Interface edits in a minibinder designed against a bacterial phosphoesterase

The target is a bacterial phosphoesterase: MQVGVISDTHGLLRPEALAALAGSDLILHAGDVGKPEILARLADLAPTLAVRGNVDRSEWARDLPETLVHVAAGVWFYLLHDVRALDLSPGPAGFRVVVSGHSHRASLEERAGVLYLNPGAAGPRRFRLPLCVALLHLEGGEVRTELRELSVRP

The starting design is a 66-residue minibinder: SRRRRLRELLQQLERLLRELKRQFRGWQRFGRRRGIPLSPRFYQEYRDAYRAIQRRIEQVRRALRQ

Folding the sequences together gives this model.
Amino acid sequence: MQVGVISDTHGLLRPEALAALAGSDLILHAGDVGKPEILARLADLAPTLAVRGNVDRSEWARDLPETLVHVAAGVWFYLLHDVRALDLSPGPAGFRVVVSGHSHRASLEERAGVLYLNPGAAGPRRFRLPLCVALLHLEGGEVRTELRELSVRP
Amino acid sequence: SRRRRLRELLQQLERLLRELKRQFRGWQRFGRRRGIPLSPRFYQEYRDAYRAIQRRIEQVRRALRQ
Repeated sequence: MQVGVISDTHGLLRPEALAALAGSDLILHAGDVGKPEILARLADLAPTLAVRGNVDRSEWARDLPETLVHVAAGVWFYLLHDVRALDLSPGPAGFRVVVSGHSHRASLEERAGVLYLNPGAAGPRRFRLPLCVALLHLEGGEVRTELRELSVRP
Repeated sequence: SRRRRLRELLQQLERLLRELKRQFRGWQRFGRRRGIPLSPRFYQEYRDAYRAIQRRIEQVRRALRQ
């Protein structure tokens, strides 16, 4: 099972991001979506879930949750936009993966059996950081993760 | 202590169950408003997650009664 992870689109869904997410069985958006059409377009690729980010303050976003609990292929995901707002102990609570965004900095870190994933930002280029998404491959309870930098040129 | 940690975990799990219900209802409203159909898998995954958290709560409650 392939899970596509994208964040911080800020109203721009790049063709390169769609291409990198192709073949996903599930798409998770870690917030700062920017426009509802982004979630609709991602939903054309695969079932899509999202959390609300800091810029998602308009009426359309009022139904987006601030945190998200999801289970895929027996793997437990906790999503929140800003990992600094994490107010539970993910390992003891049963989570395998914590997904966040906000910083625009792609990263992978495993602590006490929990993978902390930030896929980076996939929208406008900010802070000279690479544009990125992540792909998770779930098999037999195992999680293999790949950060995928987007090849974006004018 | 371990007993204090179990009580904190129980409170977190009970909150997670309430959050799961809230997020499910929110996502249903979002999908209806935007004309995005929710798949049967979405409902099944919600039910499976809900039951799994309930089982975890029961396990922690048993541990606290010992």

All structures and changes in binding described here are computational predictions, not laboratory measurements.

Round 1 gives the binder valine in place of Leu16 and asparagine in place of Trp27, both in its first helix. Predicted binding is reduced. Leu16 rests against target Tyr78, Leu88 and Phe95, whereas valine meets Val69 and Phe95. Trp27 covers target Leu49, Ala50 and Leu64, but asparagine only grazes Leu49. Either smaller side chain may bury less nonpolar surface, and the starting sequence remains the working design.

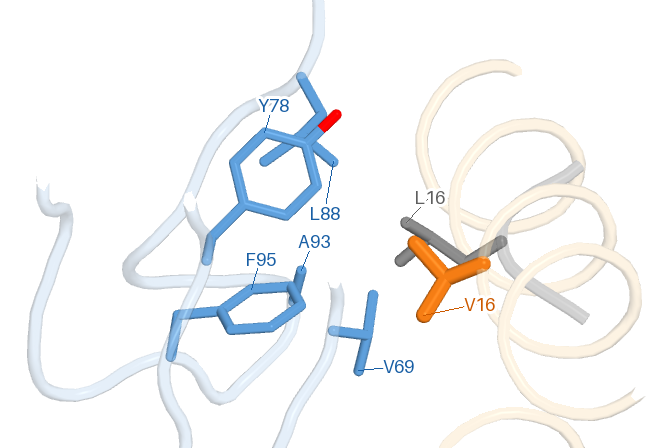
Valine (orange) in place of Leu16 (gray), with target Val69, Tyr78, Leu88 and Phe95 in blue. The close-ups each come from a single predicted structure, whose polar contacts are dashed; the discussion ignores those that don't recur across predictions.

Round 2 puts lysine in place of Arg34 in the first helix and phenylalanine in place of Arg56 in the second. The modelled interaction gets much weaker. Arg34 touches target Pro36, while Arg56 only brushes target Pro92 and Ala93. The edited binder cannot be placed reliably on the target, so contacts cannot explain the loss. Neither edit is kept.

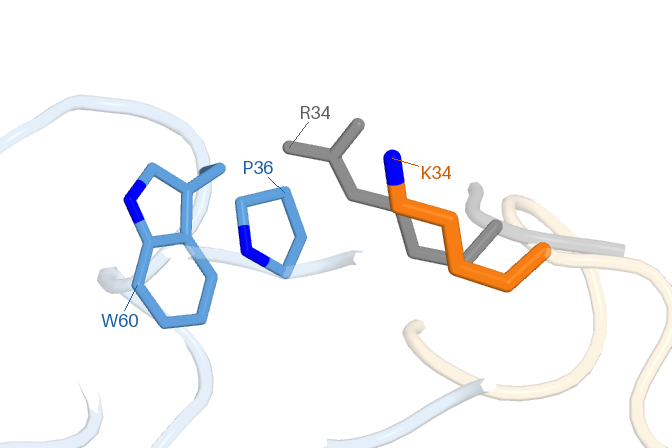
Lysine in place of Arg34, with target Pro36 and Trp60.

With phenylalanine in place of Leu16 and histidine in place of Tyr46 in round 3, predicted binding is much stronger. The phenylalanine ring retains target Leu88 and Phe95 and exchanges Tyr78 for Val69 and Ala93. Nearby, binder Leu13 gains target Trp76, although binder Gln12 loses its hold on target Leu88 and Ser89. Position 46, in the second helix, has no consistent target contact before or after. A better fit of the ring in this hydrophobic patch is a plausible cause, but the edits are not tested separately. Both enter the working design.

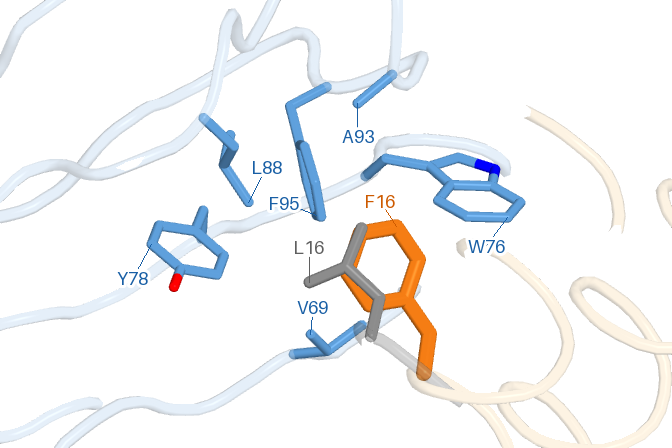
Phenylalanine in place of Leu16, with target Val69, Tyr78, Leu88, Ala93 and Phe95.

Round 4 introduces histidine in place of Arg34, and predicted binding is improved. In the working design, the arginine touches target Pro36 and forms a salt bridge with Glu37. Histidine gives up that bridge but lies against both Pro36 and Trp60 of the target, suggesting that a compact ring against these cyclic side chains is worth more than the charge pair. His34 is carried forward.

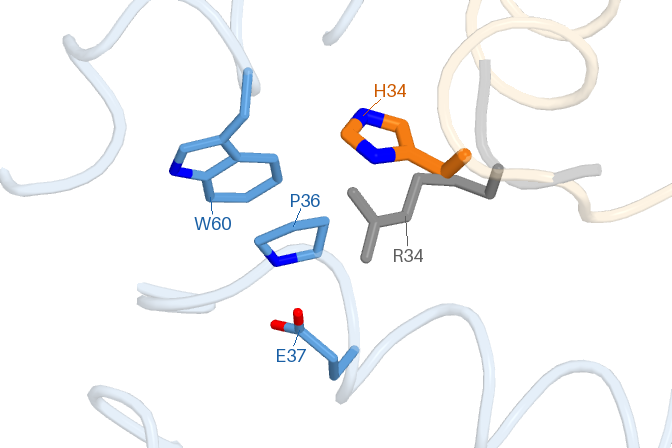
Histidine in place of Arg34, with target Pro36, Glu37 and Trp60.

Round 5 tests serine in place of Gln23 in the first helix. Predicted binding is greatly reduced. Glutamine lies along target Pro65 and Leu68 and hydrogen bonds to the backbone of Thr67, while serine keeps only Pro65. Although also polar, serine is probably too short to reach the target backbone. Gln23 stays.

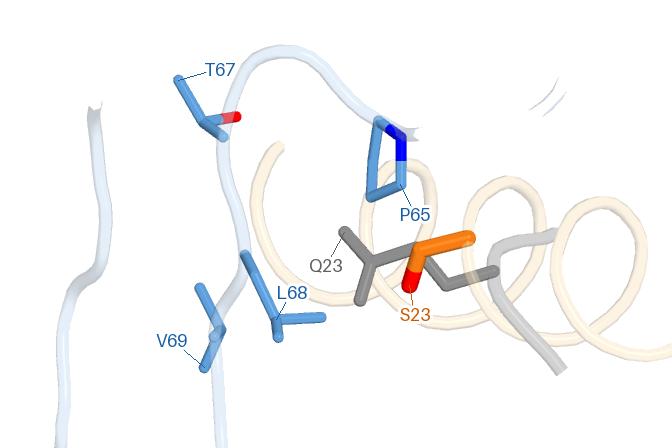
Serine in place of Gln23, with target Pro65, Thr67, Leu68 and Val69.

In round 6, tyrosine in place of Glu19 and serine in place of Trp27 make the modelled interaction much weaker. Glu19, also in the first helix, scarcely reaches target Val69, whereas Trp27 spans target Leu39, Leu49, Ala50 and Leu64. Removing the broad indole ring could be costly, but the variant has no dependable binding geometry and the tyrosine may also contribute. Both edits are dropped.

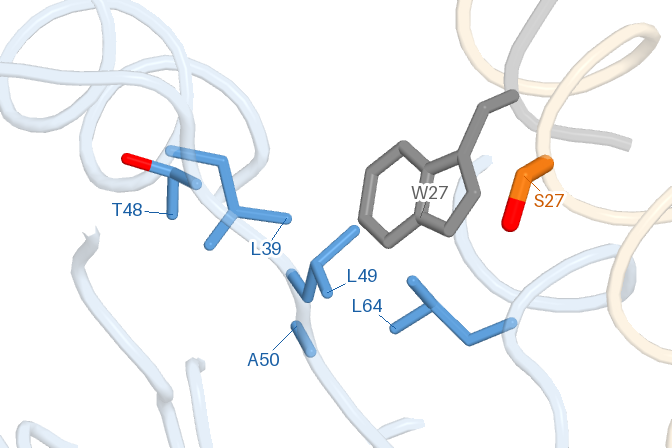
Serine in place of Trp27, with target Leu39, Leu49, Ala50 and Leu64.

Round 7 combines valine in place of Ile36, in the loop between the helices, with asparagine in place of Phe42, in the second helix. Predicted binding is weaker. Valine preserves the contact with target Ala40. Phe42 covers target Pro47 and Leu49, but asparagine reaches only Pro47, and binder His34 also parts from target Trp60. A small polar amide may be a poor substitute on this nonpolar surface, though its effect is not isolated. The working design stands.

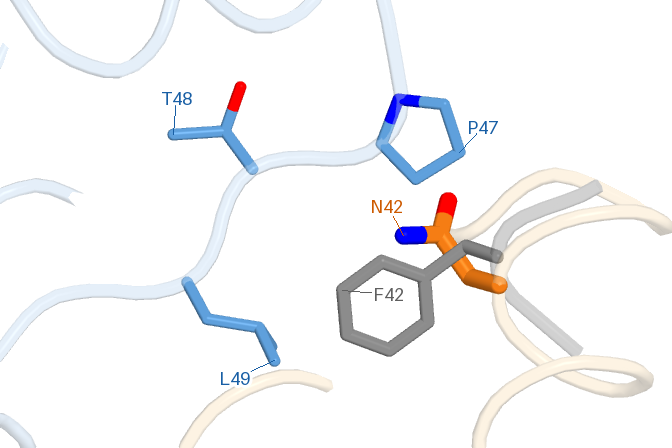
Asparagine in place of Phe42, with target Pro47, Thr48 and Leu49.

Round 8 brings tyrosine in place of Phe30 in the first helix and methionine in place of Ile53 in the second. Predicted binding is sharply reduced. The ring at position 30 keeps target Leu39 and Trp60 but trades Pro36 for Leu64, and methionine still touches target Trp76. Among other shifts, binder Leu13 and Trp27 lose target Trp76 and Leu39, respectively. The added hydroxyl or the more flexible methionine may disturb the surrounding fit, and neither is retained.

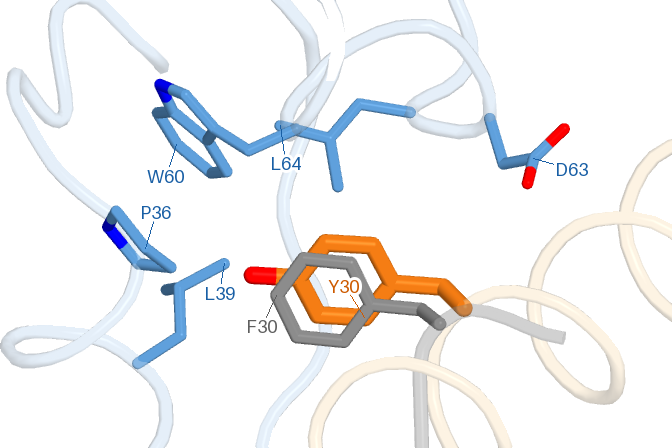
Tyrosine in place of Phe30, with target Pro36, Leu39, Trp60 and Leu64.

Glutamate in place of Ile53 is the only edit in round 9, and the modelled interaction gets much weaker. Both side chains meet target Trp76, but glutamate brings a charge against its largely nonpolar ring, probably at the cost of shedding water. Binder Leu13 again loses contact with that tryptophan. The working design keeps Ile53.

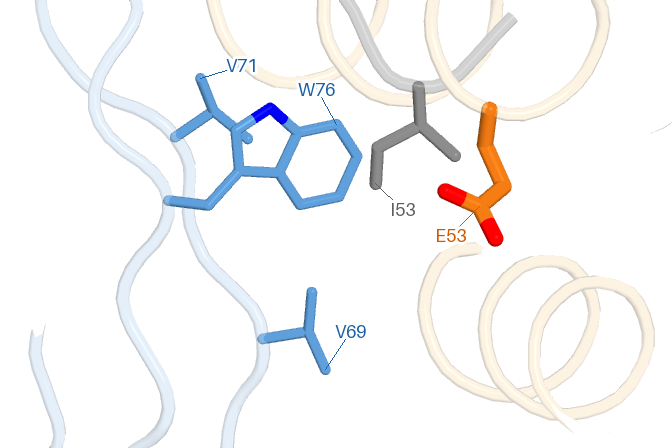
Glutamate in place of Ile53, with target Val69, Val71 and Trp76.

Round 10 puts tryptophan in place of Gln23 and histidine in place of Gly26, about a helical turn apart. Predicted binding is much weaker. Tryptophan still touches target Pro65 and Leu68 but lacks the hydrogen bond to the Thr67 backbone. Histidine rests on target Asp63, which glycine hardly reaches, and binder Arg29 loses its close fit against that aspartate. The missing hydrogen bond echoes round 5, although crowding by the histidine could matter too. Both edits are discarded.

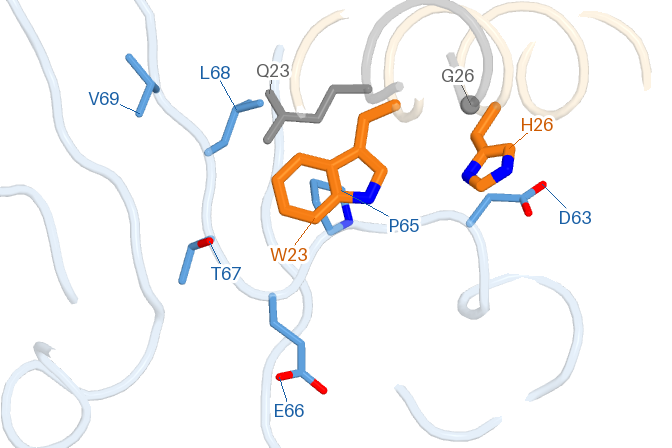
Tryptophan in place of Gln23 and histidine in place of Gly26, with target Asp63, Pro65, Thr67 and Leu68.

In round 11, isoleucine in place of Leu9, early in the first helix, leaves predicted binding essentially unchanged. Leucine touches target Ala93, while isoleucine has no lasting contact and binder Gln12 meets Ala93 instead. The leucine contact appears minor or easily replaced. The edit is not adopted.

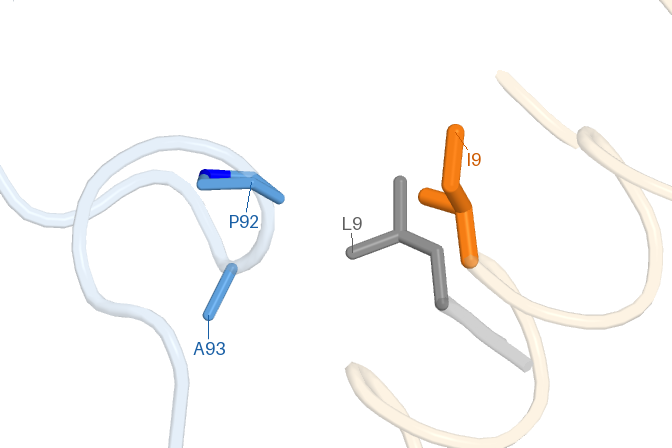
Isoleucine in place of Leu9, with target Pro92 and Ala93.

Round 12 pairs lysine in place of Arg29 in the first helix with methionine in place of Glu45 in the second. Predicted binding is about the same. Lysine stays against target Asp63 but loses the salt bridge. Methionine keeps target Pro47 and replaces a hydrogen bond to His70 with packing against Leu26, Leu49 and His70. A loss and a gain may cancel, or both may be small. Neither edit is carried forward.

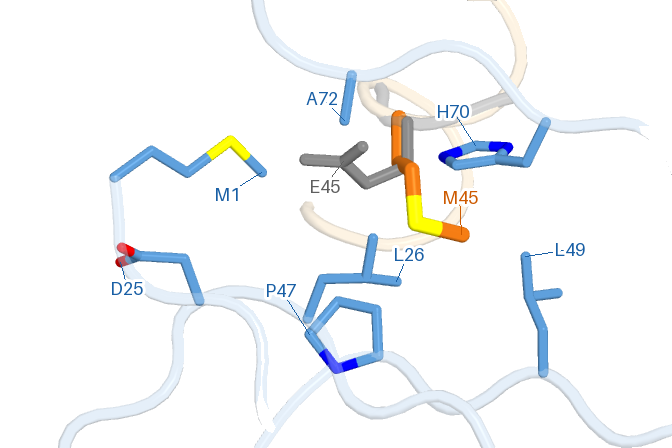
Methionine in place of Glu45, with target Leu26, Pro47, Leu49 and His70.

With histidine in place of Arg29 and tyrosine in place of Arg33 in round 13, predicted binding is greatly reduced. Both arginines form salt bridges from the first helix to target Asp63, although Arg33 also lies against the like-charged target Arg62. Histidine hydrogen bonds to Asp63, and tyrosine finds no stable partner. Losing both positive charges beside the aspartate is a likely cause, and the arginines stay.

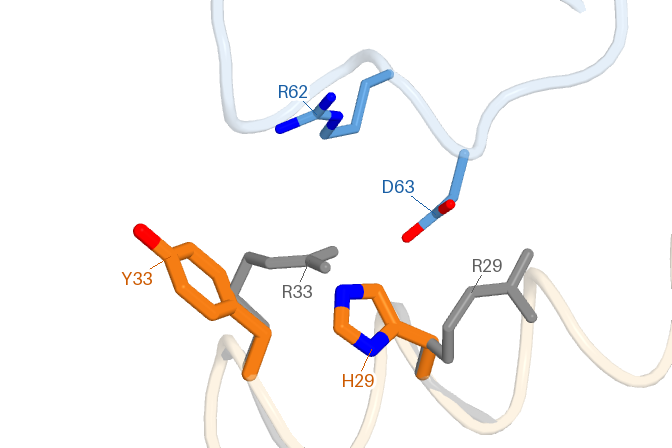
Histidine in place of Arg29 and tyrosine in place of Arg33, with target Arg62 and Asp63.

Round 14 tests leucine in place of Phe16 together with serine in place of Gln23. The modelled interaction gets weaker. Leucine regains target Tyr78 but gives up Val69 and Ala93, and serine again loses target Leu68 and the backbone hydrogen bond. The loss is smaller than with serine alone, which the contacts do not clearly explain. The working design is unaltered.

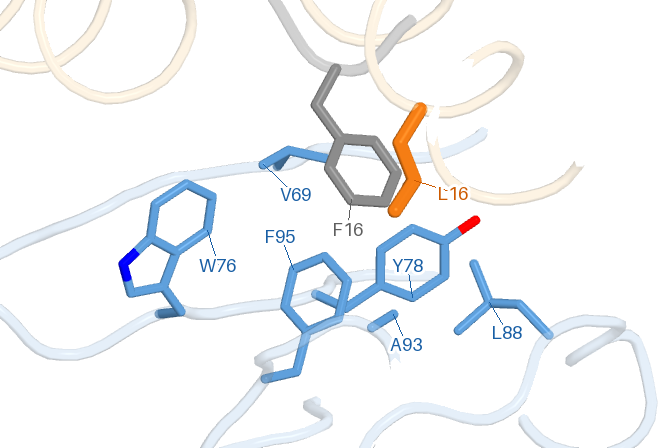
Leucine in place of Phe16, with target Val69, Tyr78, Leu88, Ala93 and Phe95.

Round 15 introduces isoleucine in place of Phe16 and asparagine in place of Arg29, and predicted binding is reduced. Isoleucine holds target Val69 and Phe95 but falls short of Leu88 and Ala93. The short, neutral asparagine only skims target Asp63, without a salt bridge. Reduced hydrophobic coverage and lost charge pairing may both contribute. Neither edit is kept.

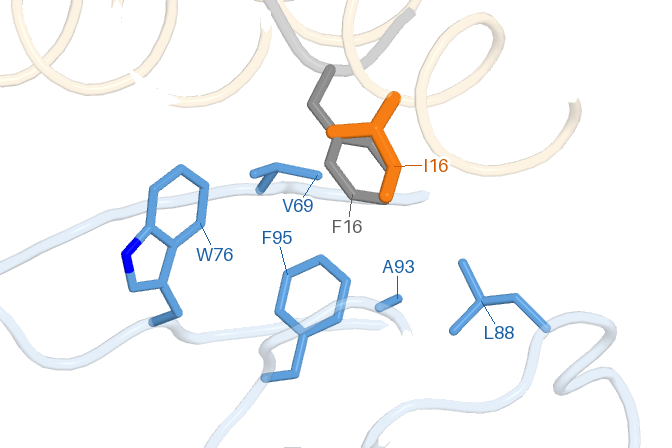
Isoleucine in place of Phe16, with target Val69, Leu88, Ala93 and Phe95.

Round 16 puts methionine in place of Glu19 and leucine in place of Glu45. The modelled interaction gets stronger. Where Glu19 only grazes target Val69, methionine lies along Thr67, Leu68 and Val69. Leucine keeps target Pro47 and gains Leu26 while losing the hydrogen bond to His70. The hydrogen bond from binder Gln23 moves along the target backbone from Thr67 to Val69. Nonpolar side chains seem to suit these surfaces, though the share of each edit is unknown. Both join the working design.

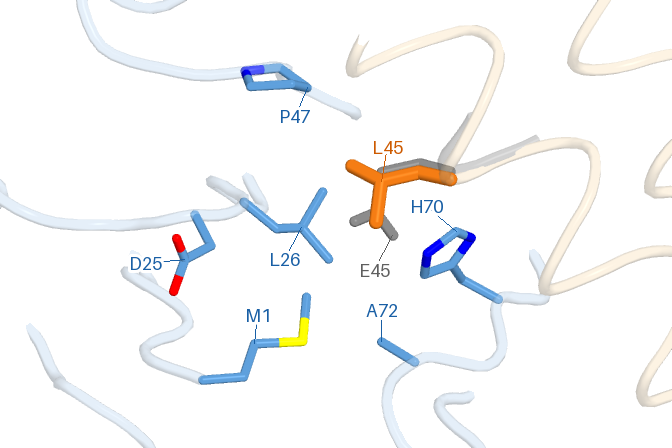
Leucine in place of Glu45, with target Leu26, Pro47 and His70.

In round 17, histidine in place of Trp27 leaves predicted binding roughly unchanged. Tryptophan now touches target Leu39 and Leu64, whereas histidine meets Leu49 and Pro65 and hydrogen bonds to the Ala50 backbone. These new contacts may compensate for the smaller ring. Trp27 is retained.

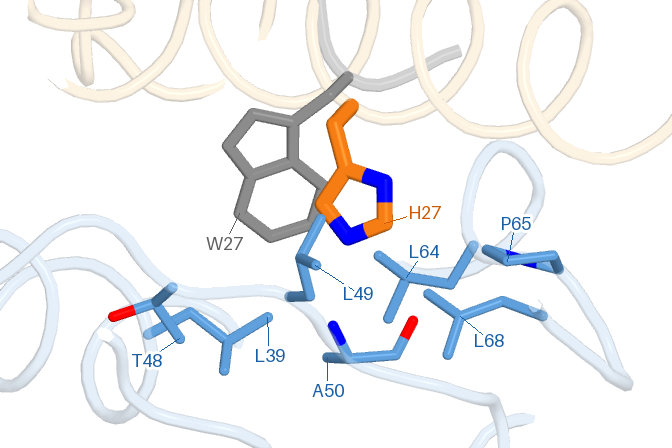
Histidine in place of Trp27, with target Leu39, Leu49, Ala50, Leu64 and Pro65.

The best design overall comes from round 16 and differs from the start by Phe16, Met19, His34, Leu45 and His46. Its predicted binding is much stronger than that of the starting design, and its interface is modelled with confidence.

Its sequence is: SRRRRLRELLQQLERFLRMLKRQFRGWQRFGRRHGIPLSPRFYQLHRDAYRAIQRRIEQVRRALRQ

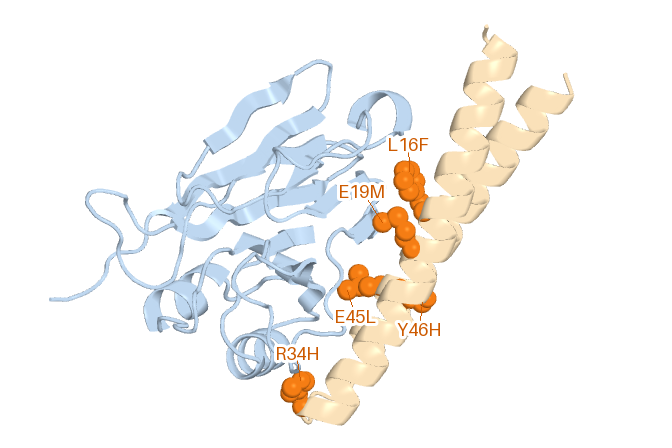
The whole final complex, with the target pale blue, the binder pale orange and the side chains that differ from the start as orange spheres.

Against this target, the predictions favor a mostly hydrophobic binding face with a few well-placed polar groups. On the first helix, they favor phenylalanine at 16 against target Val69, Leu88, Ala93 and Phe95, and phenylalanine at 30 with histidine at 34 against target Pro36 and Trp60. Position 27 accepts either tryptophan or histidine. The preferred polar groups are glutamine at 23, long enough to hydrogen bond to the target backbone, and positive side chains at 29 and 33 beside target Asp63. Methionine at 19, along target Thr67 to Val69, and leucine at 45, against target Leu26 and Pro47, are favored as a pair over glutamates. The second helix also supplies Phe42 against target Pro47 and Leu49, and Ile53 against target Val71 and Trp76.

The clearest choices to avoid are serine at 23 and glutamate at 53, each of which alone greatly reduces predicted binding. Paired edits argue less directly against small polar residues at 27 or 42, smaller aliphatic residues at 16, added bulk at 23 and 26, tyrosine at 30 with methionine at 53, lysine at 34 with phenylalanine at 56, and removal of both positive charges facing target Asp63.